The starting design is a 66-residue minibinder that lies along an exposed strand of its target, coenzyme PQQ synthesis protein D (PqqD) from Eubacteriales, and rests a loop and a helix against the neighboring helical surface.

Target sequence: MSTKVKNYLDFIPIKNENIAWVEDSFGIVTLEITRNTLFDVIAQKAFKVPQKSYVKLDRHGSFVWKCIDNNKSVYELSKDVKGHFANDAEPLIERLIEFITILESNRFVKFKKGGK

Starting binder sequence: QRRIRLPGVEFEYPDLKPGEIYIILPFPDPDGRVYIVVIVNNEVYTFLFDSAREAFEFLRELLYAQ

Modelled complex:
């Protein structure tokens, strides 16, 4: 396991509280990204017309999203994923890190500083 | 609801208002590739990326650059 991977496994993801999400009856998560331009707010004479984007996760991504509890490290999340999906998740560590990186880079999550 | 068909799977998605974007973001596949499906204006677009980096850069442009 490389030094870079070890450092990443200690990070603790935190859901961005400004991102709404829903879960369907099959446990599939959809994130809702709403944008408001500052210009629309300043105009004040029109209703807000936010642009919405929806991000639907698959079975694996939805499980990971739901497991993020602002306390588990990426390593601890990997154990949850392995316990739930077993052979369907392999190679688990690399795929999980890639997924969390996509989430963090798109501001769906952030990392806790100092390991609280 | 509308339906789209991808290899081995069928998705349902809601009726979208004009300008709304619906994205399907699967977990990265075992060889490290990421595909992303974008639905907008009743059109379905599928993008395959060789790495998570390319995928998240694309997604950022789609969600935040406008």
């Amino acid at each position: 396991m490389s030094t870079k991977v070890k450092n990443y496994l200690d990070f603790i993801p935190i859901k961005n509280e400004n991102i709404a999400w829903v879960e369907d009856s099959f446990g599939i998560v959809t994130l809702e990204i709403t944008r408001n331009t500052l210009f629309d707010v300043i105009a004040q004479k029109a209703f807000k017309v936010p642009q919405k984007s929806y991000v639907k996760l698959d079975r694996h991504g939805s499980f990971v999203w739901k497991c993020i509890d602002n306390n588990k490290s990426v390593y601890e999340l990997s154990k949850d994923v392995k316990g739930h999906f077993a052979n369907d998740a392999e190679p688990l560590i690399e795929r999980l890190i890639e997924f969390i990186t996509i989430l963090e880079s798109n501001r769906f999550v952030k990392f806790k500083k100092g390991g609280k | 609801q509308r339906r789209i068909r991808l290899p081995g799977v069928e998705f349902e998605y809601p009726d979208l208002k004009p300008g709304e974007i619906y994205i399907i973001l699967p977990f990265p596949d075992p060889d490290g590739r990421v595909y992303i499906v974008v639905i907008v204006n009743n059109e379905v677009y599928t993008f395959l990326f060789d790495s998570a980096r390319e995928a998240f850069e694309f997604l950022r442009e789609l969600l935040y650059a406008q």

The binder's third strand, through Ile21, Ile23 and Leu25, forms backbone hydrogen bonds with target Lys52, Tyr54 and Lys56. In the following loop, binder Phe27 and Pro28 settle against target Arg95 and Phe99, while the binder's helix covers the target from Glu98 to Phe108.

Nothing here is measured: the structures are modelled, and every effect on binding is judged from how a structure prediction model rates the interface. Mutations are always in the binder. Each mutant is built on and compared with the reference, the best design so far, and is carried forward only if it scores above it.

What happens with Tyr22Phe and Phe56Leu together? Strand residue Tyr22 lies against target Tyr54 and Lys56, and helix residue Phe56 against target Thr101, Ile102 and Ser105. Predicted binding is improved, and this mutant becomes the reference. Both new residues keep the same partners, so the contacts do not explain the gain, and neither mutation can be credited alone. The hydroxyl at 22 and the ring at 56 appear dispensable.

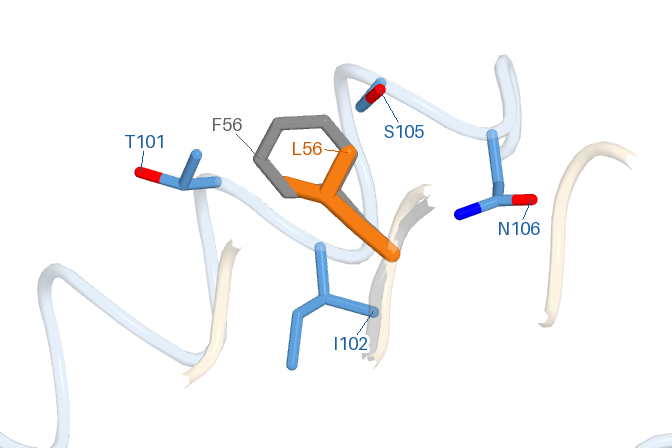
Phe56Leu beside target Thr101, Ile102, Ser105 and Asn106, with the old side chain gray, the new one orange and target residues blue. Dashes in these pictures mark polar contacts in a single prediction; a bond that most other predictions lack is treated as absent in the text.

How does Ile23Val fare, given that Ile23 pairs with the backbone of target Tyr54 and Lys56 and touches Val55? It scores level with the reference, so isoleucine stays. Valine keeps these contacts, probably because it is also branched, nonpolar and well suited to a strand.

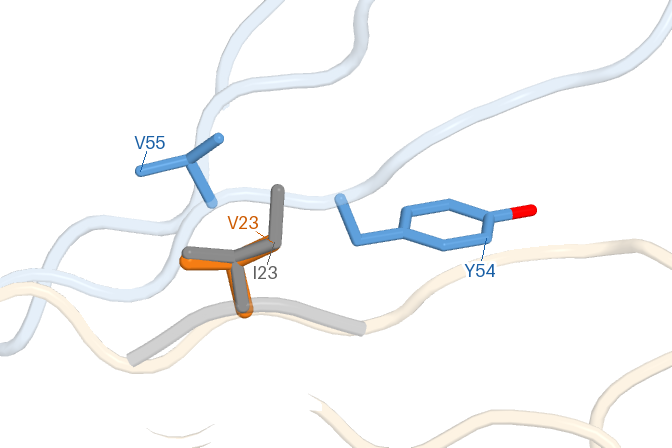
Ile23Val with target Tyr54 and Val55.

What follows from Leu25Arg with Leu59Phe? Leu25 nestles among target Val55, Leu57 and Ile102, and Leu59, on the helix, meets target Asn106 and Phe108. The result is a large predicted loss, with no reliable binding arrangement. Placing a charge in the greasy patch around position 25 is a plausible cause, though the bulkier Phe59 may contribute.

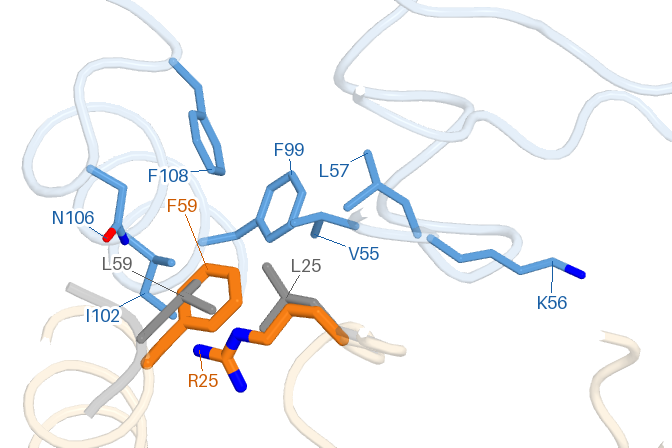
Leu25Arg and Leu59Phe among target Val55, Leu57, Ile102, Asn106 and Phe108.

Phe22 rests on target Tyr54 and Lys56, so what does Phe22His do? This mutant scores below the reference. Histidine still touches Tyr54 but loses Lys56, and binder Leu16 also leaves Tyr54. A smaller, more polar ring probably covers the tyrosine and the lysine's hydrocarbon stem less well.

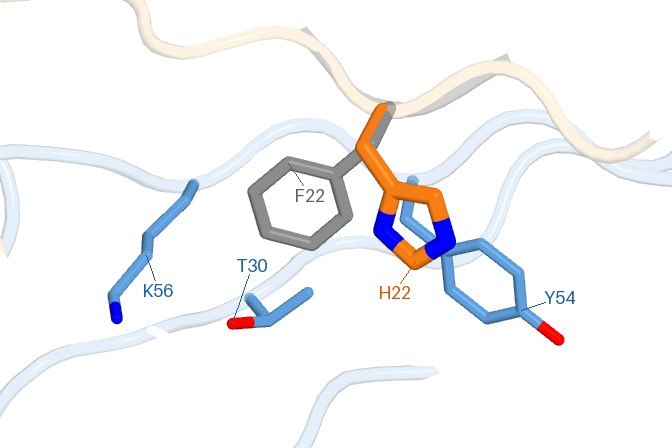
Phe22His near target Thr30, Tyr54 and Lys56.

What about Glu20Ala with Pro26Leu, in the loops at either end of the pairing strand? Glu20 leans on target Tyr54, while Pro26 only grazes target Asp58. Predicted binding is sharply reduced, and the binder cannot be placed with confidence. Alanine gives up reach, and leucine frees a backbone that proline restrains; either could be responsible.

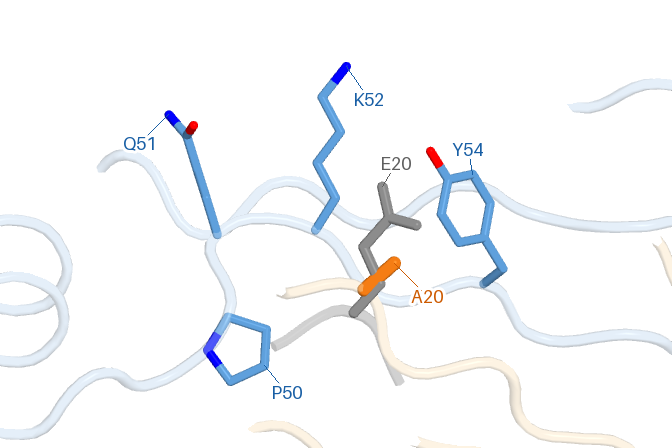
Glu20Ala near target Pro50, Gln51, Lys52 and Tyr54.

Does Val9Glu matter, when Val9, on the second strand, has no consistent contact with the target? It brings a predicted gain and joins the reference. Glu9 lies against target Asp58 and Arg59 and hydrogen bonds to the Arg59 backbone. This added foothold seems to outweigh the nearby like charge of Asp58.

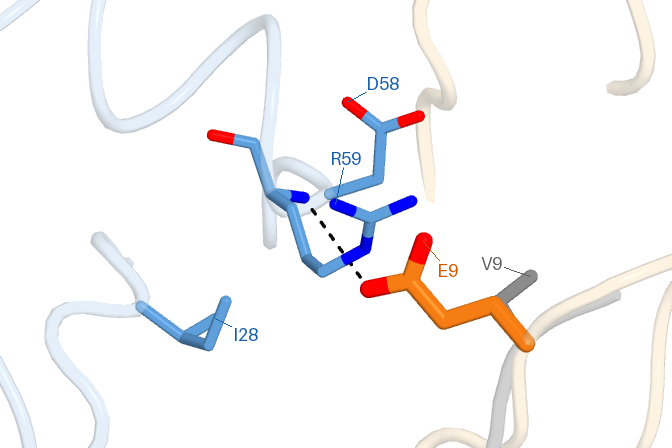
Val9Glu with target Ile28, Asp58 and Arg59.

What comes of Asp29Ser and Gly32Ser, where Asp29 just brushes target Arg95 and Gly32 just brushes target Glu98? Predicted binding is unchanged, and neither is kept. Ser29 remains marginal, while Ser32 hydrogen bonds to Glu98. A bond at the rim may add little because water can satisfy the same groups.

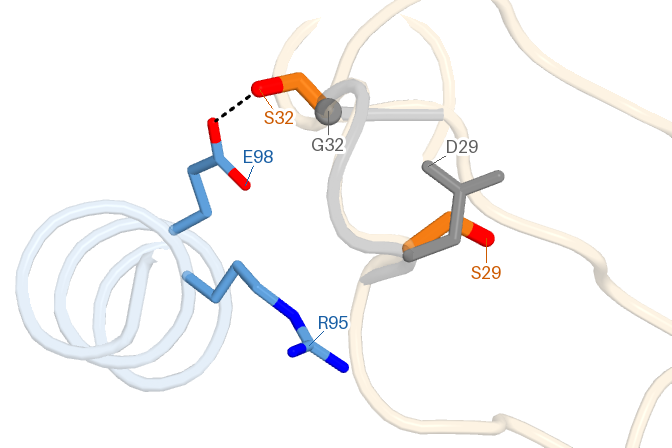
Gly32Ser and Asp29Ser near target Arg95 and Glu98.

How do Ile21Asn and Leu25Tyr work together? Ile21 pairs with the backbone of target Lys52 and Tyr54, and Leu25 occupies the patch formed by target Val55, Leu57 and Ile102. The mutant scores far below the reference. Asn21 adds a hydrogen bond to target Ser53, but Tyr25 trades Val55 and Leu57 for target Phe99, and binder Glu9 loses its foothold. Tyrosine may be too large for the patch, and asparagine may weaken the strand.

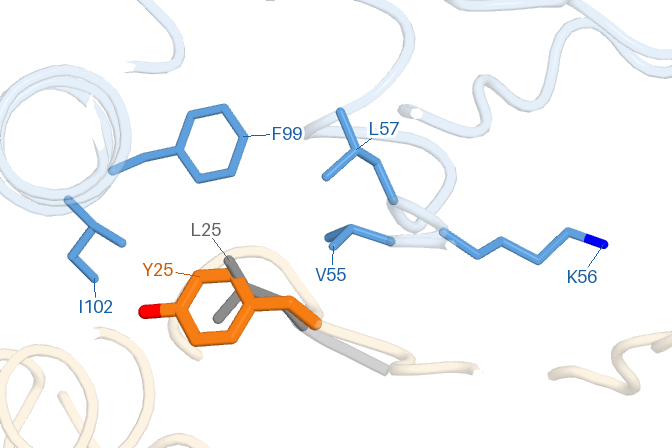
Leu25Tyr among target Val55, Lys56, Leu57, Phe99 and Ile102.

What is the effect of Phe27Leu, at a loop residue that sits among target His60, Arg95, Leu96 and Phe99? There is no clear predicted change, so phenylalanine remains. Leucine loses Leu96, and binder Val34 slips off target Ile102, but the other partners and the backbone hydrogen bond to target Asp58 persist. This pocket apparently does not require a ring.

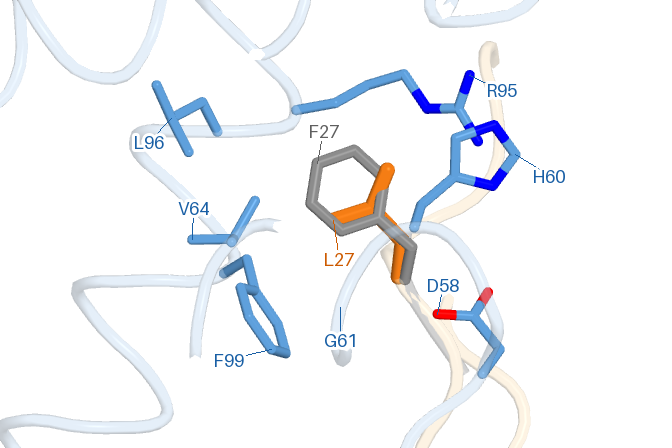
Phe27Leu with target Asp58, His60, Arg95, Leu96 and Phe99.

And Ile23Tyr, at the strand position that touches target Val55? A large predicted loss follows. Tyrosine keeps the strand pairing and adds target Ser53, but binder Arg60 no longer rests on target Ser105 and Asn106, and binder Leu56 loses its backbone bond to Asn106. Since valine is tolerated, bulk is the likely problem, perhaps nudging the binder's helix out of place.

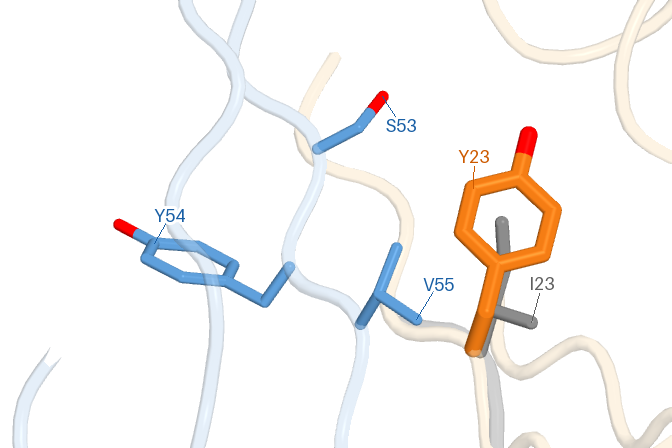
Ile23Tyr beside target Ser53, Tyr54 and Val55.

What do Phe11Asp and Pro18Gly do? Phe11, on the second strand, touches target Asp58, and loop residue Pro18 has no lasting target contact. Predicted binding falls steeply. Asp11 makes no stable contact, Gly18 only skims target Gln51, and binder Glu9 leaves target Asp58 and Arg59. Another acid near Asp58 may be repelled, although glycine could also loosen the loop.

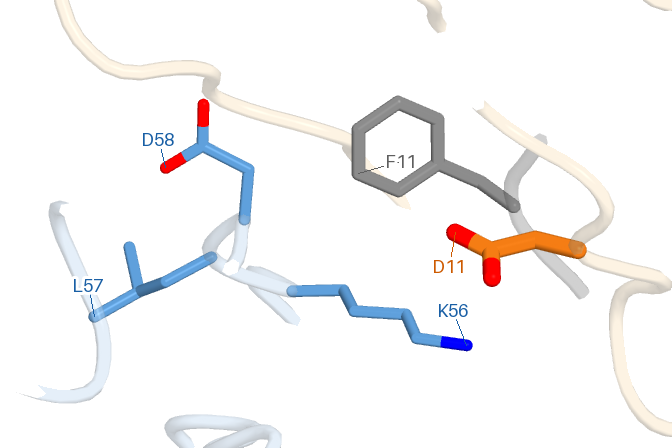
Phe11Asp near target Lys56, Leu57 and Asp58.

Where does Ile21Tyr with Arg60Leu land? Ile21 bonds to the backbone of target Lys52 and Tyr54, and Arg60 lies across target Ser105 and Asn106. It scores below the reference. Tyr21 loses the Lys52 pairing, Leu60 loses Ser105, and binder Glu20 lets go of target Tyr54. A frayed strand end, reduced helix coverage or both could account for this.

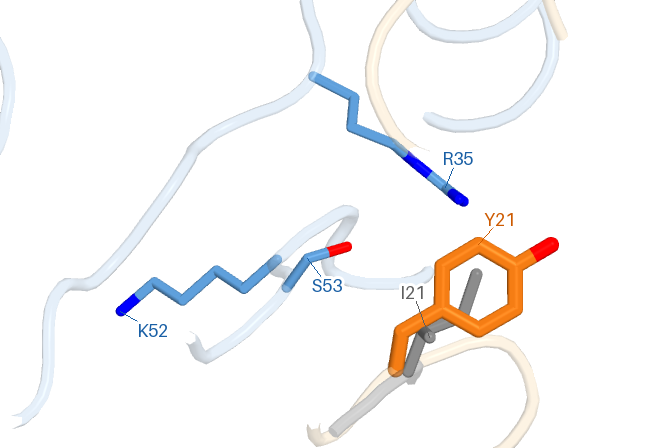
Ile21Tyr near target Arg35, Lys52 and Ser53.

What if Pro26Leu is combined with Asp29Glu? In the current reference, Pro26 rests against target Asp58, and Asp29 hardly reaches target Arg95. The predicted loss is large, and no trustworthy complex emerges. Both mutants containing Pro26Leu behave this way, suggesting that proline shapes the loop, though that mutation is never tested alone.

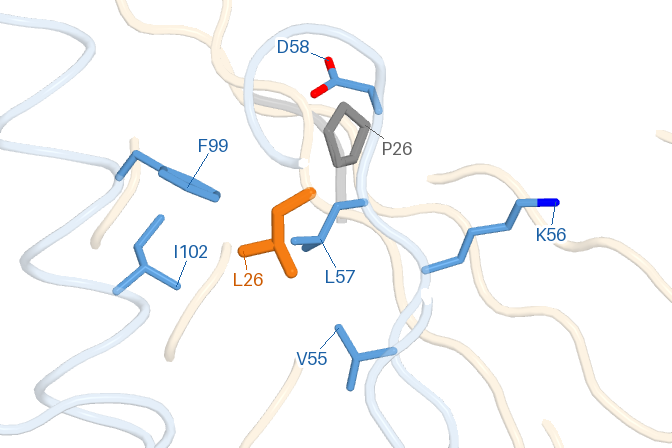
Pro26Leu, laid onto the earlier design's pose, near target Lys56, Leu57, Asp58 and Phe99.

How does Phe27Tyr compare, in the pocket where phenylalanine meets target His60, Arg95, Leu96 and Phe99? The two score about the same, and the reference stands. Tyrosine exchanges packing on Leu96 for a hydrogen bond to its backbone, which may just repay the cost of burying a hydroxyl.

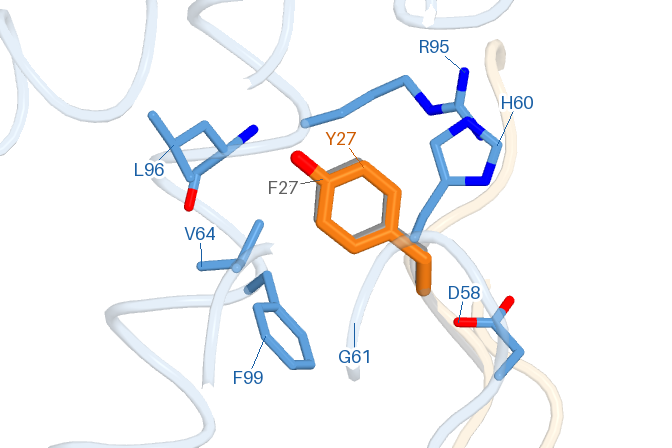
Phe27Tyr with target Asp58, His60, Arg95, Leu96 and Phe99.

What does Pro18Glu bring to a loop position without a regular target partner? Predicted binding holds steady, and proline stays. Glutamate finds no partner either. This tolerance points toward Phe11Asp as the cause of the earlier loss with Pro18Gly, although glycine may behave differently from glutamate.

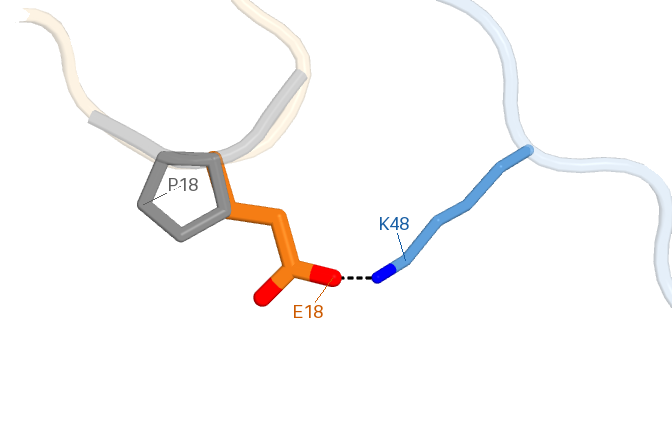
Pro18Glu near target Lys48.

What results from Leu25Trp with Pro28Lys? Leu25 contacts target Val55, Leu57 and Ile102, while Pro28 lies on target Glu98 and Phe99. Predicted binding is greatly reduced. The binder shifts: Trp25 enters the pocket of target His60, Leu96 and Phe99, Lys28 forms a salt bridge with target Glu94, and binder Ile21 now pairs with target Lys56. Tryptophan may be too big for the original site, forcing the strand out of register, but losing the proline could also matter.

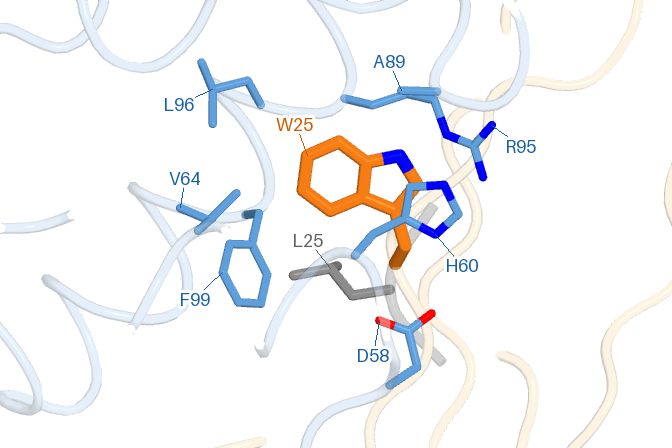
Leu25Trp, with the old binder laid onto the new pose, among target His60, Val64, Arg95, Leu96 and Phe99.

How about Ile21Asp with Gly32Arg, where Ile21 pairs with target Lys52 and Tyr54 and Gly32 scarcely touches target Glu98? This mutant scores far below the reference. Asp21 keeps the pairing and hydrogen bonds to target Ser53, but Arg32 finds no steady partner, and binder Val34 and Ala52 both leave target Ile102. Aspartate suits strands poorly, and arginine may disturb the fold where a small residue fits; their effects cannot be separated.

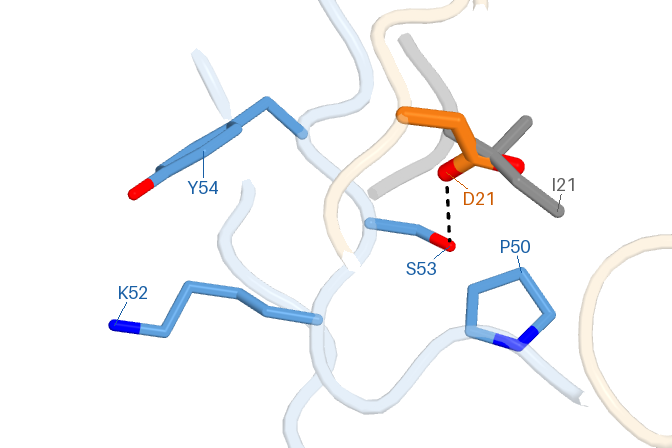
Ile21Asp beside target Pro50, Lys52, Ser53 and Tyr54.

What happens when Phe22Glu replaces the ring lying on target Tyr54 and Lys56? It produces a large predicted loss. Glutamate hardly touches either residue, and binder Glu9 loses its hold around target Asp58. Despite the lysine's positive charge, this site seems to favor a broad nonpolar surface, consistent with the histidine result.

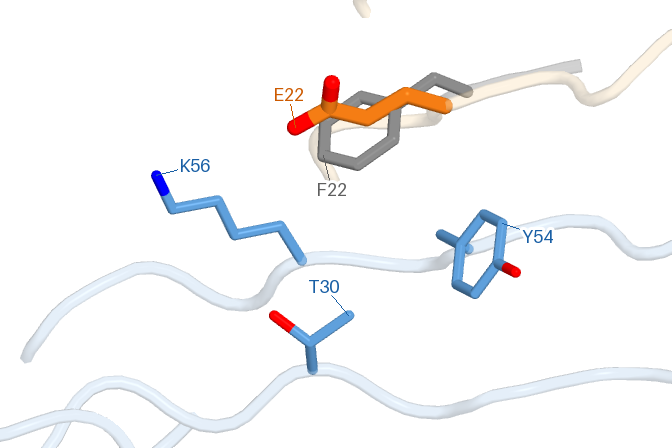
Phe22Glu near target Thr30, Tyr54 and Lys56.

What does Phe22His do alongside Tyr64Phe? Phe22 covers target Tyr54 and Lys56, while Tyr64, on the helix, touches target Asn106 and Arg107 and hydrogen bonds to the Asn106 backbone. Predicted binding is far weaker. His22 again loses Lys56, and Phe64 gives up the hydrogen bond and Arg107, settling against target Ile33, Asn106 and Phe108. Because the drop appears larger than with Phe22His alone, the hydroxyl probably helps, though that comparison involves an earlier reference.

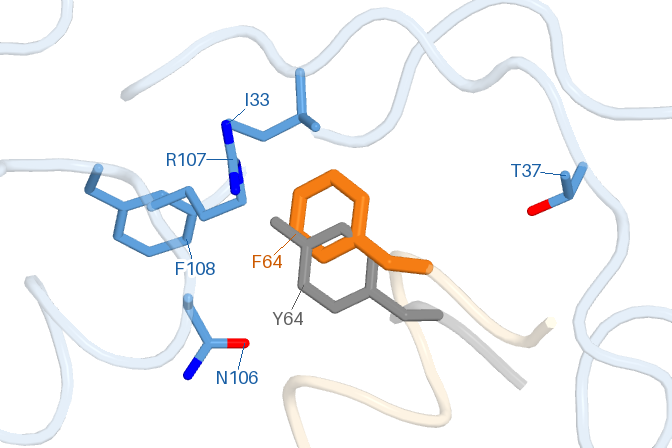
Tyr64Phe among target Ile33, Asn106, Arg107 and Phe108.

The best design overall carries Val9Glu, Tyr22Phe and Phe56Leu. It scores far above the start, and its interface is predicted with confidence.

Final binder sequence: QRRIRLPGEEFEYPDLKPGEIFIILPFPDPDGRVYIVVIVNNEVYTFLFDSAREALEFLRELLYAQ

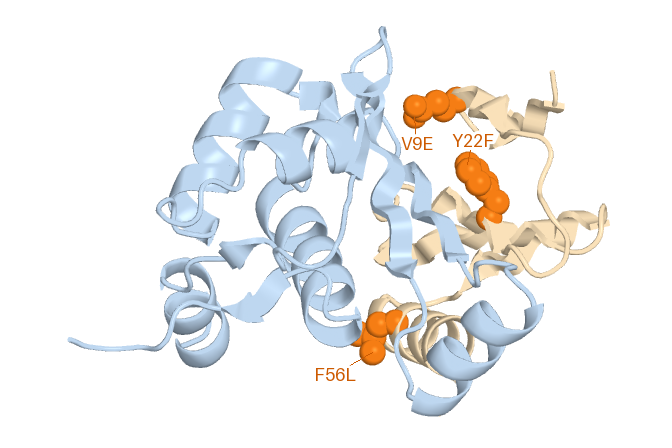
The final complex, with the target pale blue, the binder pale orange and the side chains that differ from the start as orange spheres.

For this target, the predictions favor a binder strand paired in register with target Lys52 to Lys56. Along it, they favor isoleucine at 21, phenylalanine at 22 over target Tyr54 and Lys56, a compact branched residue at 23, and leucine at 25 against target Val55, Leu57 and Ile102. Position 27 accepts phenylalanine, leucine or tyrosine in the pocket by target His60 and Phe99. Binder Glu9 adds a hold at target Arg59, with Phe11 beside target Asp58. On the binder's helix, Leu56, Leu59, Arg60 and Tyr64 cover the target from Thr101 to Phe108.

The clearest things to avoid are histidine or glutamate at 22 and a bulky ring at 23. Evidence from paired mutations also argues against large or charged residues at 25, an acid at 11, replacing Ile21, Pro26 or Pro28, and removing the Tyr64 hydroxyl. Extra polar contacts at the rim are not expected to make up for disturbing the strand and the nonpolar packing beside it.